The target was an HMA (heavy-metal-associated) domain-containing protein. The site lay mainly on helices, spanning His12 to Arg24 and Glu49 to Ala57, and extended into loops carrying Asp25 to Asn27, Gly44, Leu45, Gly58 and Tyr59.

Target sequence: MQVQVEGMSCGHCVKAVTRAIIERDPNAKVNVDLGAGSVDVQSGLSAAEVSAAITEAGYTVRGTQT

Starting antibody Fv: VH: EVQLLESGGGLVQPGGSLRLSCAASGFTFSDDDMSWVRQAPGKGLEWVSSIMVGGSRTYYADSVKGRFTISRDNSKNTLYLQMNSLRAEDTAVYYCARDAFYDPGNPNAEGVWGQGTTVTVSS VL: QAVLTQPASLSASPGASASLTCTLRSGINVGRRIIYWYQQKPGSPPQYLLRYFSDSNKQQGSGVPSRFSGSKDASANAGILLISGLQSEDEADYYCMIYRYLREVFGGGTKLTVL

Here is the predicted structure of the unmutated complex.
């Protein structure tokens, strides 16, 4: 799935977003595209669960694509 | 060898302030998330606060939010905890810790704890 | 309801095994969480022992004897720290921890006595 995330302006944001997802699925594969403001997630988590994880890490989710 | 050395503890009256410091060595401090964990006398471990790499994200236990501020100075390899409006229930040993969170990019990294510094809040 | 529940105490004989449980609250699935374990001897700071997610995703802390290991009991929704071949030096407090909402959540700890 792909998630659109506001406020990811630096490499430190990559680690924070990745950590939020890994906390809920340690086997998830996470790729962050800072230029597009997007996060690609390969996981057993639902789009709602991924969005909740990112929001609780302090970032704003704009939308999701499956 | 990874080492964390806390300082700044002491005796303080309710409503007072203290600033704790934690000097880090033996690892690239700027690459790691850091936390403070406390232990009241005879009690278990209680997470207090965490600061992410770069300092852009900070998290606090509800019991300290608004009173405590975590910060870091990567040029000095030092973690800080500014504690304001101290209460008797803040009495504890405060431990500095390198965050243990599993990192798939560095799976062999592990959490490290300092020796602790004692804060006593008493009239 | 506490997020992590540990028995307050456990006793075992030297040479025996001790199985320390860390039960997660209803609604938090142990199968989706890494369980972190720490040992604290009297008068000393806590020390990292190990983390366990699965047999293919786990890590022993540096210098931690192989007789310490992690596992999970899915039916009890619990993480397990197994200490085999108990020695008197294993007498300590043991804490489990998980990350939840990027916060560190500790169990109440188990005092292990070796008699």
């Amino acid at each position: 799935m792909q998630v659109q995330v506001e406020g990811m302006s630096c490499g430190h944001c990559v680690k924070a977003v990745t950590r939020a997802i890994i906390e809920r699925d340690p086997n998830a594969k996470v790729n962050v595209d800072l230029g597009a403001g997007s996060v690609d997630v390969q996981s057993g988590l639902s789009a709602a669960e991924v969005s909740a994880a990112i929001t609780e890490a302090g970032y704003t989710v704009r939308g999701t694509q499956t | 060898e990874v080492q964390l050395l806390e300082s700044g503890g002491g005796l303080v009256q309710p409503g007072g302030s203290l600033r704790l410091s934690c000097a880090a060595s033996g690892f690239t401090f700027s690459d790691d998330d850091m936390s403070w964990v406390r232990q009241a006398p005879g009690k278990g471990l209680e997470w207090v606060s965490s600061i992410m790499v770069g300092g852009s994200r900070t998290y606090y236990a509800d019991s300290v939010k608004g009173r405590f501020t975590i910060s870091r100075d990567n040029s000095k390899n030092t973690l800080y905890l500014q504690m304001n409006s101290l209460r008797a229930e803040d009495t504890a040993v405060y431990y500095c810790a390198r965050d243990a969170f599993y990192d798939p990019g560095n799976p062999n990294a592990e959490g490290v704890w300092g020796q602790g510094t004692t804060v006593t809040v008493s009239s | 309801q506490a997020v992590l529940t540990q028995p307050a105490s456990l006793s075992a004989s030297p040479g025996a095994s001790a199985s320390l449980t860390c039960t997660l609250r209803s609604g938090i699935n142990v199968g989706r969480r890494i369980i972190y374990w720490y040992q604290q001897k009297p008068g000393s700071p806590p020390q990292y022992l190990l983390r366990y997610f699965s047999d293919s995703n786990k890590q022993q802390g540096s210098g931690v004897p192989s007789r310490f290991s992690g596992s999970k009991d899915a039916s009890a929704n619990a993480g397990i720290l197994l200490i085999s071949g108990l020695q008197s030096e294993d007498e300590a407090d043991y804490y489990c921890m998980i990350y939840r909402y990027l916060r560190e959540v500790f169990g109440g700890g188990t005092k292990l006595t070796v008699l």

All structures and effects on binding were computed, not measured. Antibody residues carry the prefix H: (heavy) or L: (light) and are numbered sequentially along each chain; residues without a prefix belong to the target. Each round was compared with the working design, the best obtained up to that point.

## Round 1: CDR-H3 and L2

Changing H:Phe101 to Glu and L:Phe53 to Gln gave a predicted loss. H:Phe101 had rested against Arg19, Ile22 and Glu23, and L:Phe53 against Pro26 and Asn27. The edited antibody could not be placed reliably, so its contacts were unknown. Trading two rings for polar side chains plausibly removed useful packing, and the starting design was retained.

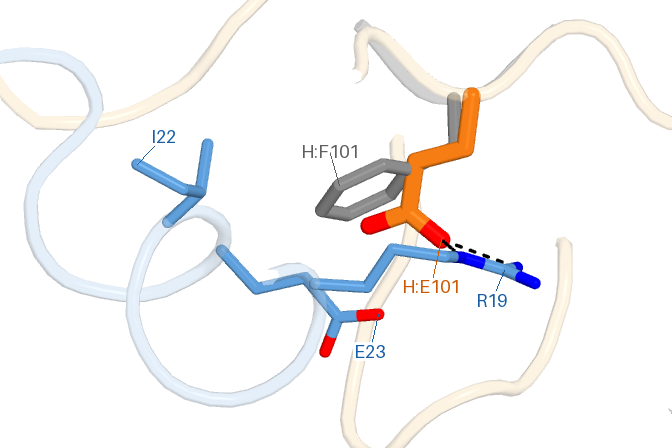
H:Phe101 to Glu, with the old side chain in gray, the new one in orange, and target residues Arg19, Ile22 and Glu23 in blue. In every panel, a dashed line is a polar contact in that particular model; a bond that most other predictions lack is treated as absent in the text.

## Round 2: CDR-H1, H2 and L3

H:Asp31 to Phe, H:Tyr59 to Gln and L:Tyr101 to Pro left predicted binding about unchanged. H:Phe31 kept the backbone hydrogen bond to Lys15 and reached His12, while H:Gln59 lost a hydrogen bond to the Ala57 backbone. L:Pro101 exchanged contacts with Glu23 and Glu56 for packing against Arg24. Elsewhere, H:Asp32 gained a salt bridge to Lys15 and L:Arg33 lost its bridge to Glu23. These shifts may have cancelled out, and the edits were dropped.

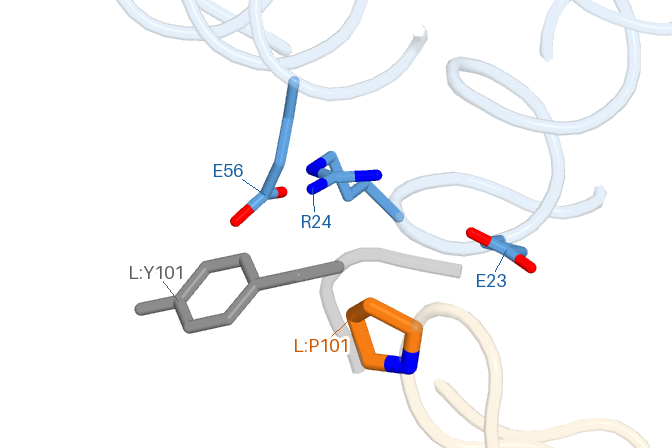
L:Tyr101 to Pro, with Glu23, Arg24 and Glu56.

## Round 3: CDR-H1 and L1

H:Asp31 to Trp with L:Arg32 to Trp produced a predicted loss and was discarded. H:Trp31 made no stable contact, giving up the bond to Lys15. L:Trp32 lay against Arg24, Asp25, Gly44 and Leu45 but could not reproduce the arginine's salt bridge to Glu49. The added packing apparently did not make up for the missing polar interactions.

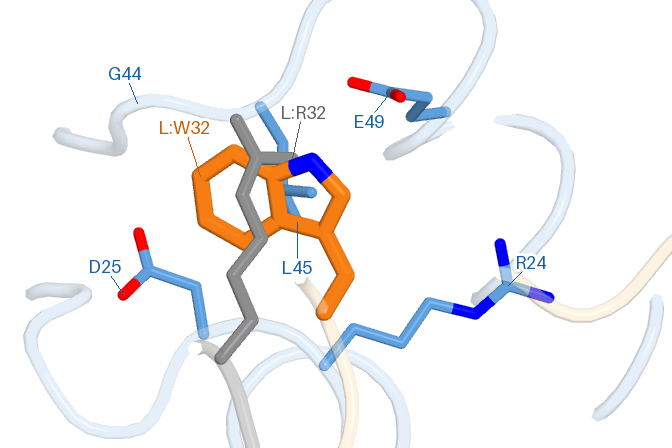
L:Arg32 to Trp, with Arg24, Asp25, Gly44, Leu45 and Glu49.

## Round 4: CDR-H3 and L3

With H:Ala109 to Lys and L:Tyr101 to Asp, the prediction stayed level. L:Asp101 kept the backbone bond to Glu23 and formed a salt bridge with Arg24, but also brought negative charge near Glu23 and Glu56. H:Lys109, replacing an alanine without stable contacts, approached the similarly charged Lys15. Attraction and repulsion may have balanced on this surface of mixed charge. Neither edit was kept.

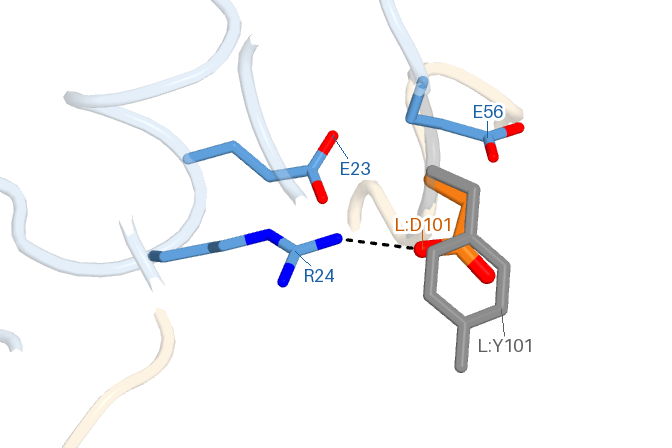
L:Tyr101 to Asp, with Glu23, Arg24 and Glu56.

## Round 5: CDR-H1 and L2

H:Asp33 to Trp and L:Phe53 to His yielded a predicted gain, and both entered the working design. H:Trp33 replaced a salt bridge to Arg19 with packing against Ala16 and Arg19, while H:Met52 shifted from Arg19 to His12. A broad ring may suit the surface formed by a small alanine and an arginine's aliphatic stem, particularly as H:Asp99 still paired with the charge. L:His53 retained contact with Pro26 but not Asn27. The separate contributions of the edits were unresolved.

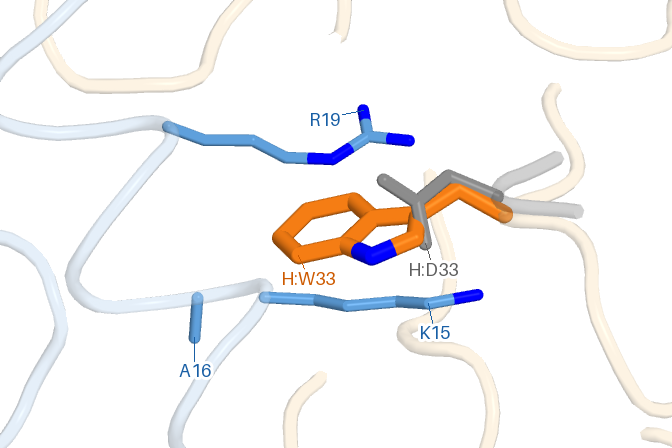
H:Asp33 to Trp, with Lys15, Ala16 and Arg19.

## Round 6: CDR-H3 and L1

H:Phe101 to Val and L:Arg33 to Ser caused a large predicted loss and were rejected. The shorter valine still met Arg19 but no longer reached Ile22 or Glu23. The serine lost the salt bridge to Glu23 and only grazed Pro26. That bridge had also disappeared in round 2 without a net penalty, which cast suspicion on the missing ring, although neither edit was tested alone.

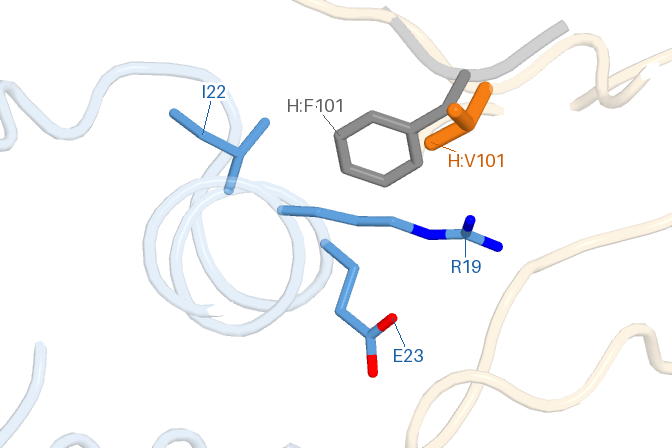
H:Phe101 to Val, with Arg19, Ile22 and Glu23.

## Round 7: CDR-L1 and L3

L:Ile34 to Leu and L:Tyr101 to Thr made no appreciable difference to the prediction and were not adopted. Leucine touched Pro26 as isoleucine had. Threonine preserved the backbone bond to Glu23 while giving up packing against Glu56. Together with rounds 2 and 4, this suggested that L:101 tolerated quite different side chains.

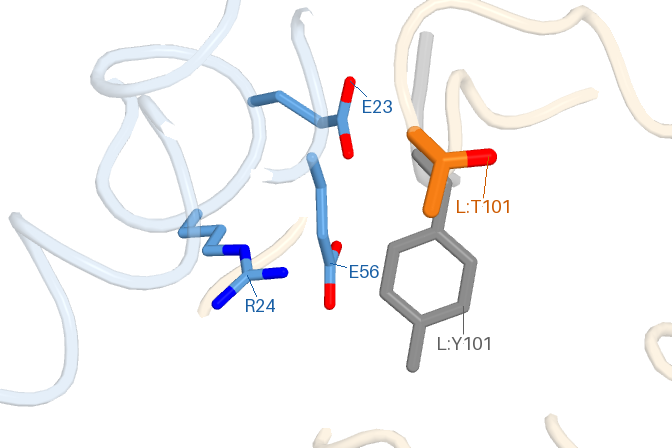
L:Tyr101 to Thr, with Glu23, Arg24 and Glu56.

## Round 8: CDR-H3 and L1

Editing H:Asp99 to Glu and L:Ile34 to Arg led to a predicted loss, so the working design stood. Both positions kept their partners, the Arg19 salt bridge and Pro26 respectively. However, H:Asp31 lost Lys15, H:Tyr102 lost Ile22, and L:Arg33 lost Glu23. The longer side chains may have displaced their neighbours, and a charged arginine may have been a poor match for the nonpolar proline ring.

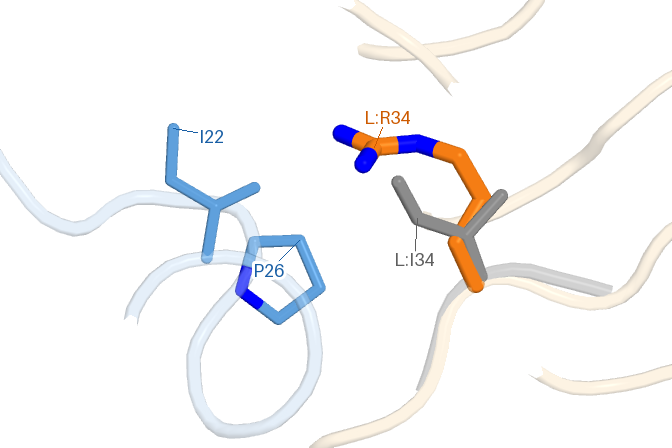
L:Ile34 to Arg, with Ile22 and Pro26.

## Round 9: CDR-L2

The single edit L:Asn57 to His was predicted to be roughly neutral. Histidine maintained the hydrogen bond to Asn27 and added ring contact with Pro26. Elsewhere, H:Arg57 gained a bond to the Ala57 backbone and H:Asp31 lost its bond to Lys15. The extra packing brought no evident net benefit, and the working design stayed as it was.

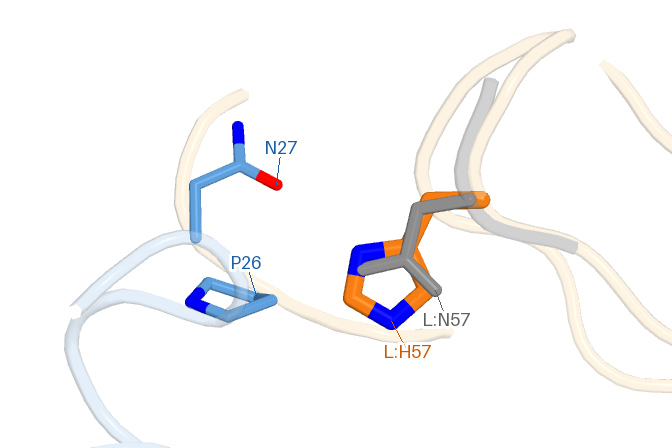
L:Asn57 to His, with Pro26 and Asn27.

## Round 10: CDR-H2, L1 and L2

Combining H:Met52 to Trp, L:Ile34 to Phe and L:Asn57 to His brought a predicted gain, and all three were carried forward. H:Trp52 sat against Ala16, where methionine had touched both His12 and Ala16. L:Phe34 extended its position's packing from Pro26 to include Glu23, and L:His57 behaved as before. H:Tyr102 and L:Arg32 picked up Pro26 and Arg24 respectively, while heavy-chain contacts with His12, Lys15 and Gly58 lapsed. Since L:His57 alone had been neutral, the gain probably required one or both of the other new rings.

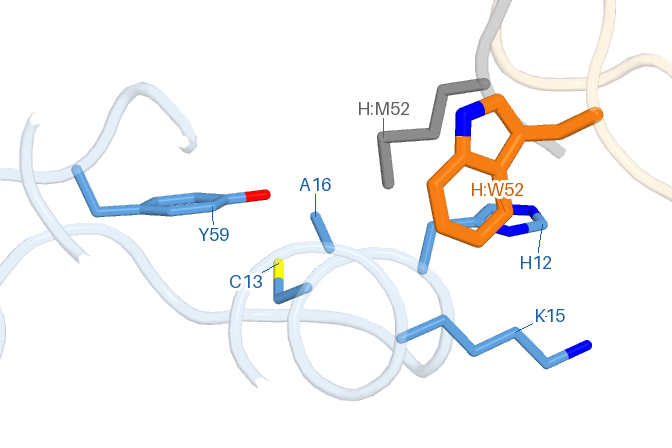
H:Met52 to Trp, with His12, Cys13, Lys15, Ala16 and Tyr59.

## Round 11: CDR-L1 and L2

L:Arg32 to Glu and L:His53 to Tyr resulted in a predicted loss and were set aside. L:Arg32 had lain along Arg24 and Leu45 and paired with Glu49; glutamate lost these contacts and faced Glu49 with a like charge. L:Tyr53 preserved the histidine's Pro26 packing and hydrogen bond to the Arg24 backbone. The charge reversal was therefore the likelier cause, consistent with round 3.

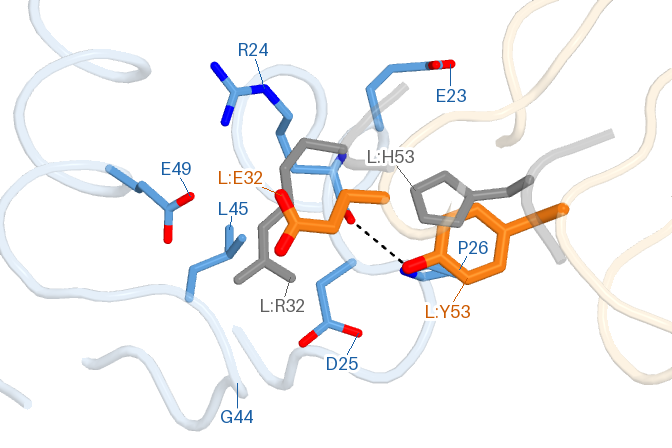
L:Arg32 to Glu and L:His53 to Tyr, with target residues including Arg24, Pro26, Leu45 and Glu49.

## Round 12: CDR-H3

On its own, H:Ala109 to Tyr gave a predicted gain and joined the working design. Neither residue contacted the target consistently, so direct interactions did not explain the result. H:Asp31, H:Trp33 and H:Val53 recovered contacts with Lys15, Ala16 and His12 respectively, while H:Arg57 lost a hydrogen bond to Tyr59. The tyrosine may have acted indirectly by repositioning the heavy-chain loops.

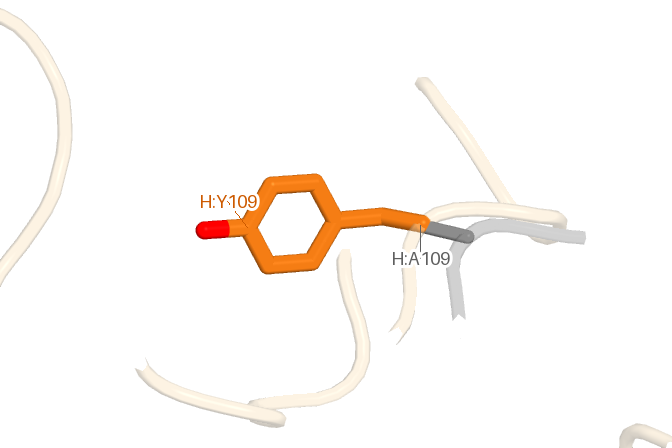
H:Ala109 to Tyr, with no target residue near enough to be shown.

## Round 13: CDR-L2

For L:His57 to Leu, the outcome was a large predicted loss. Leucine still touched Pro26 but could not hydrogen-bond to Asn27, and several other contacts around Glu23 rearranged. Both asparagine and histidine had supplied that bond, suggesting that this position needed a polar partner for Asn27 more than nonpolar bulk. Histidine was retained.

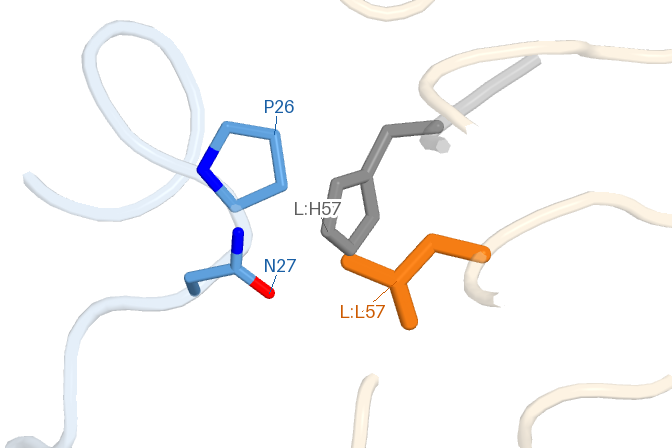
L:His57 to Leu, with Pro26 and Asn27.

## Round 14: CDR-L1

L:Phe34 to Tyr incurred a large predicted loss and was not kept. The ring still met Glu23 and Pro26, although H:Tyr102 lost Pro26, L:Leu102 lost Ala16, and H:Trp52 gained His12. These modest shifts did not readily account for the size of the effect. The added hydroxyl may have crowded the interface or been buried without a partner.

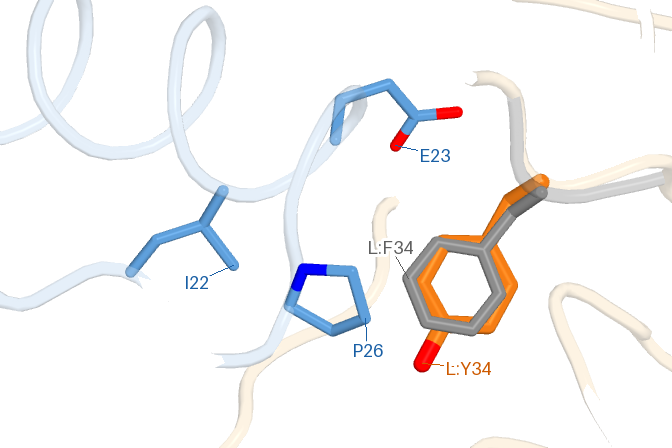
L:Phe34 to Tyr, with Ile22, Glu23 and Pro26.

## Round 15: CDR-H2 and H3

Together, H:Ser56 to Arg, H:Phe101 to Leu and H:Tyr102 to Asn gave a large predicted loss and were discarded. H:Ser56 had only brushed His12, whereas H:Phe101 had covered Arg19 and Glu23, and H:Tyr102 had covered Ile22 and Pro26. No dependable binding geometry emerged for the variant. Removal of the adjacent rings was a plausible cause, though a contribution from the arginine could not be excluded.

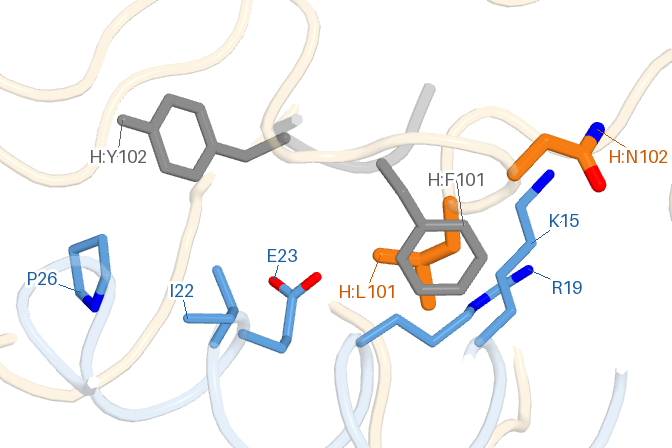
H:Phe101 to Leu and H:Tyr102 to Asn, with Lys15, Arg19, Ile22, Glu23 and Pro26.

## Final design and target preferences

The best design was the one reached in round 12, which showed a large predicted gain over the start and a confidently modelled interface. It carried H:Asp33 to Trp, H:Met52 to Trp, H:Ala109 to Tyr, L:Ile34 to Phe, L:Phe53 to His and L:Asn57 to His.

Final sequence: VH: EVQLLESGGGLVQPGGSLRLSCAASGFTFSDDWMSWVRQAPGKGLEWVSSIWVGGSRTYYADSVKGRFTISRDNSKNTLYLQMNSLRAEDTAVYYCARDAFYDPGNPNYEGVWGQGTTVTVSS VL: QAVLTQPASLSASPGASASLTCTLRSGINVGRRFIYWYQQKPGSPPQYLLRYHSDSHKQQGSGVPSRFSGSKDASANAGILLISGLQSEDEADYYCMIYRYLREVFGGGTKLTVL

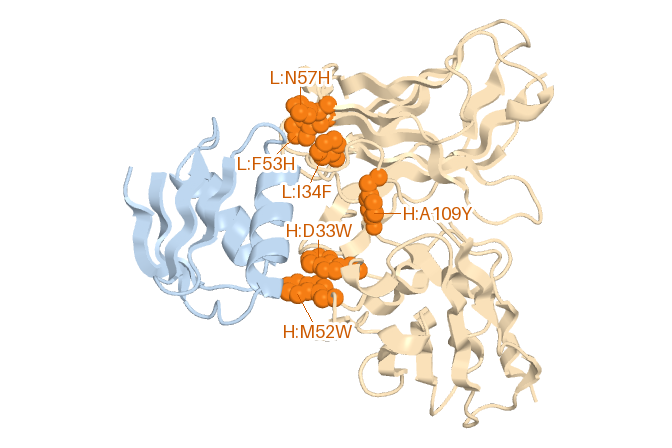
The final complex, with the target in pale blue, the antibody in pale orange and side chains that differ from the start as orange spheres.

The predictions favored aromatic packing from Ala16 to Pro26: tryptophans at H:33 and H:52 by Ala16, H:Phe101 across Arg19 and Glu23, H:Tyr102 over Ile22 and Pro26, and L:Phe34 against Glu23 and Pro26. Around this core they favored matched polar groups, with H:Asp99 opposite Arg19, L:Arg32 opposite Glu49, L:His53 bonding to the backbone of Glu23 and Arg24, and L:His57 bonding to Asn27. Tyrosine was preferred to alanine at H:109 despite lacking stable target contact, while L:101 appeared permissive.

The clearest changes to avoid, each tested alone, were adding a hydroxyl to L:Phe34 and placing nonpolar leucine at L:57. Combined edits also argued against non-aromatic residues at H:101 and H:102, removing or reversing the positive charge at L:32, and lengthening H:Asp99 while introducing a charge at L:34.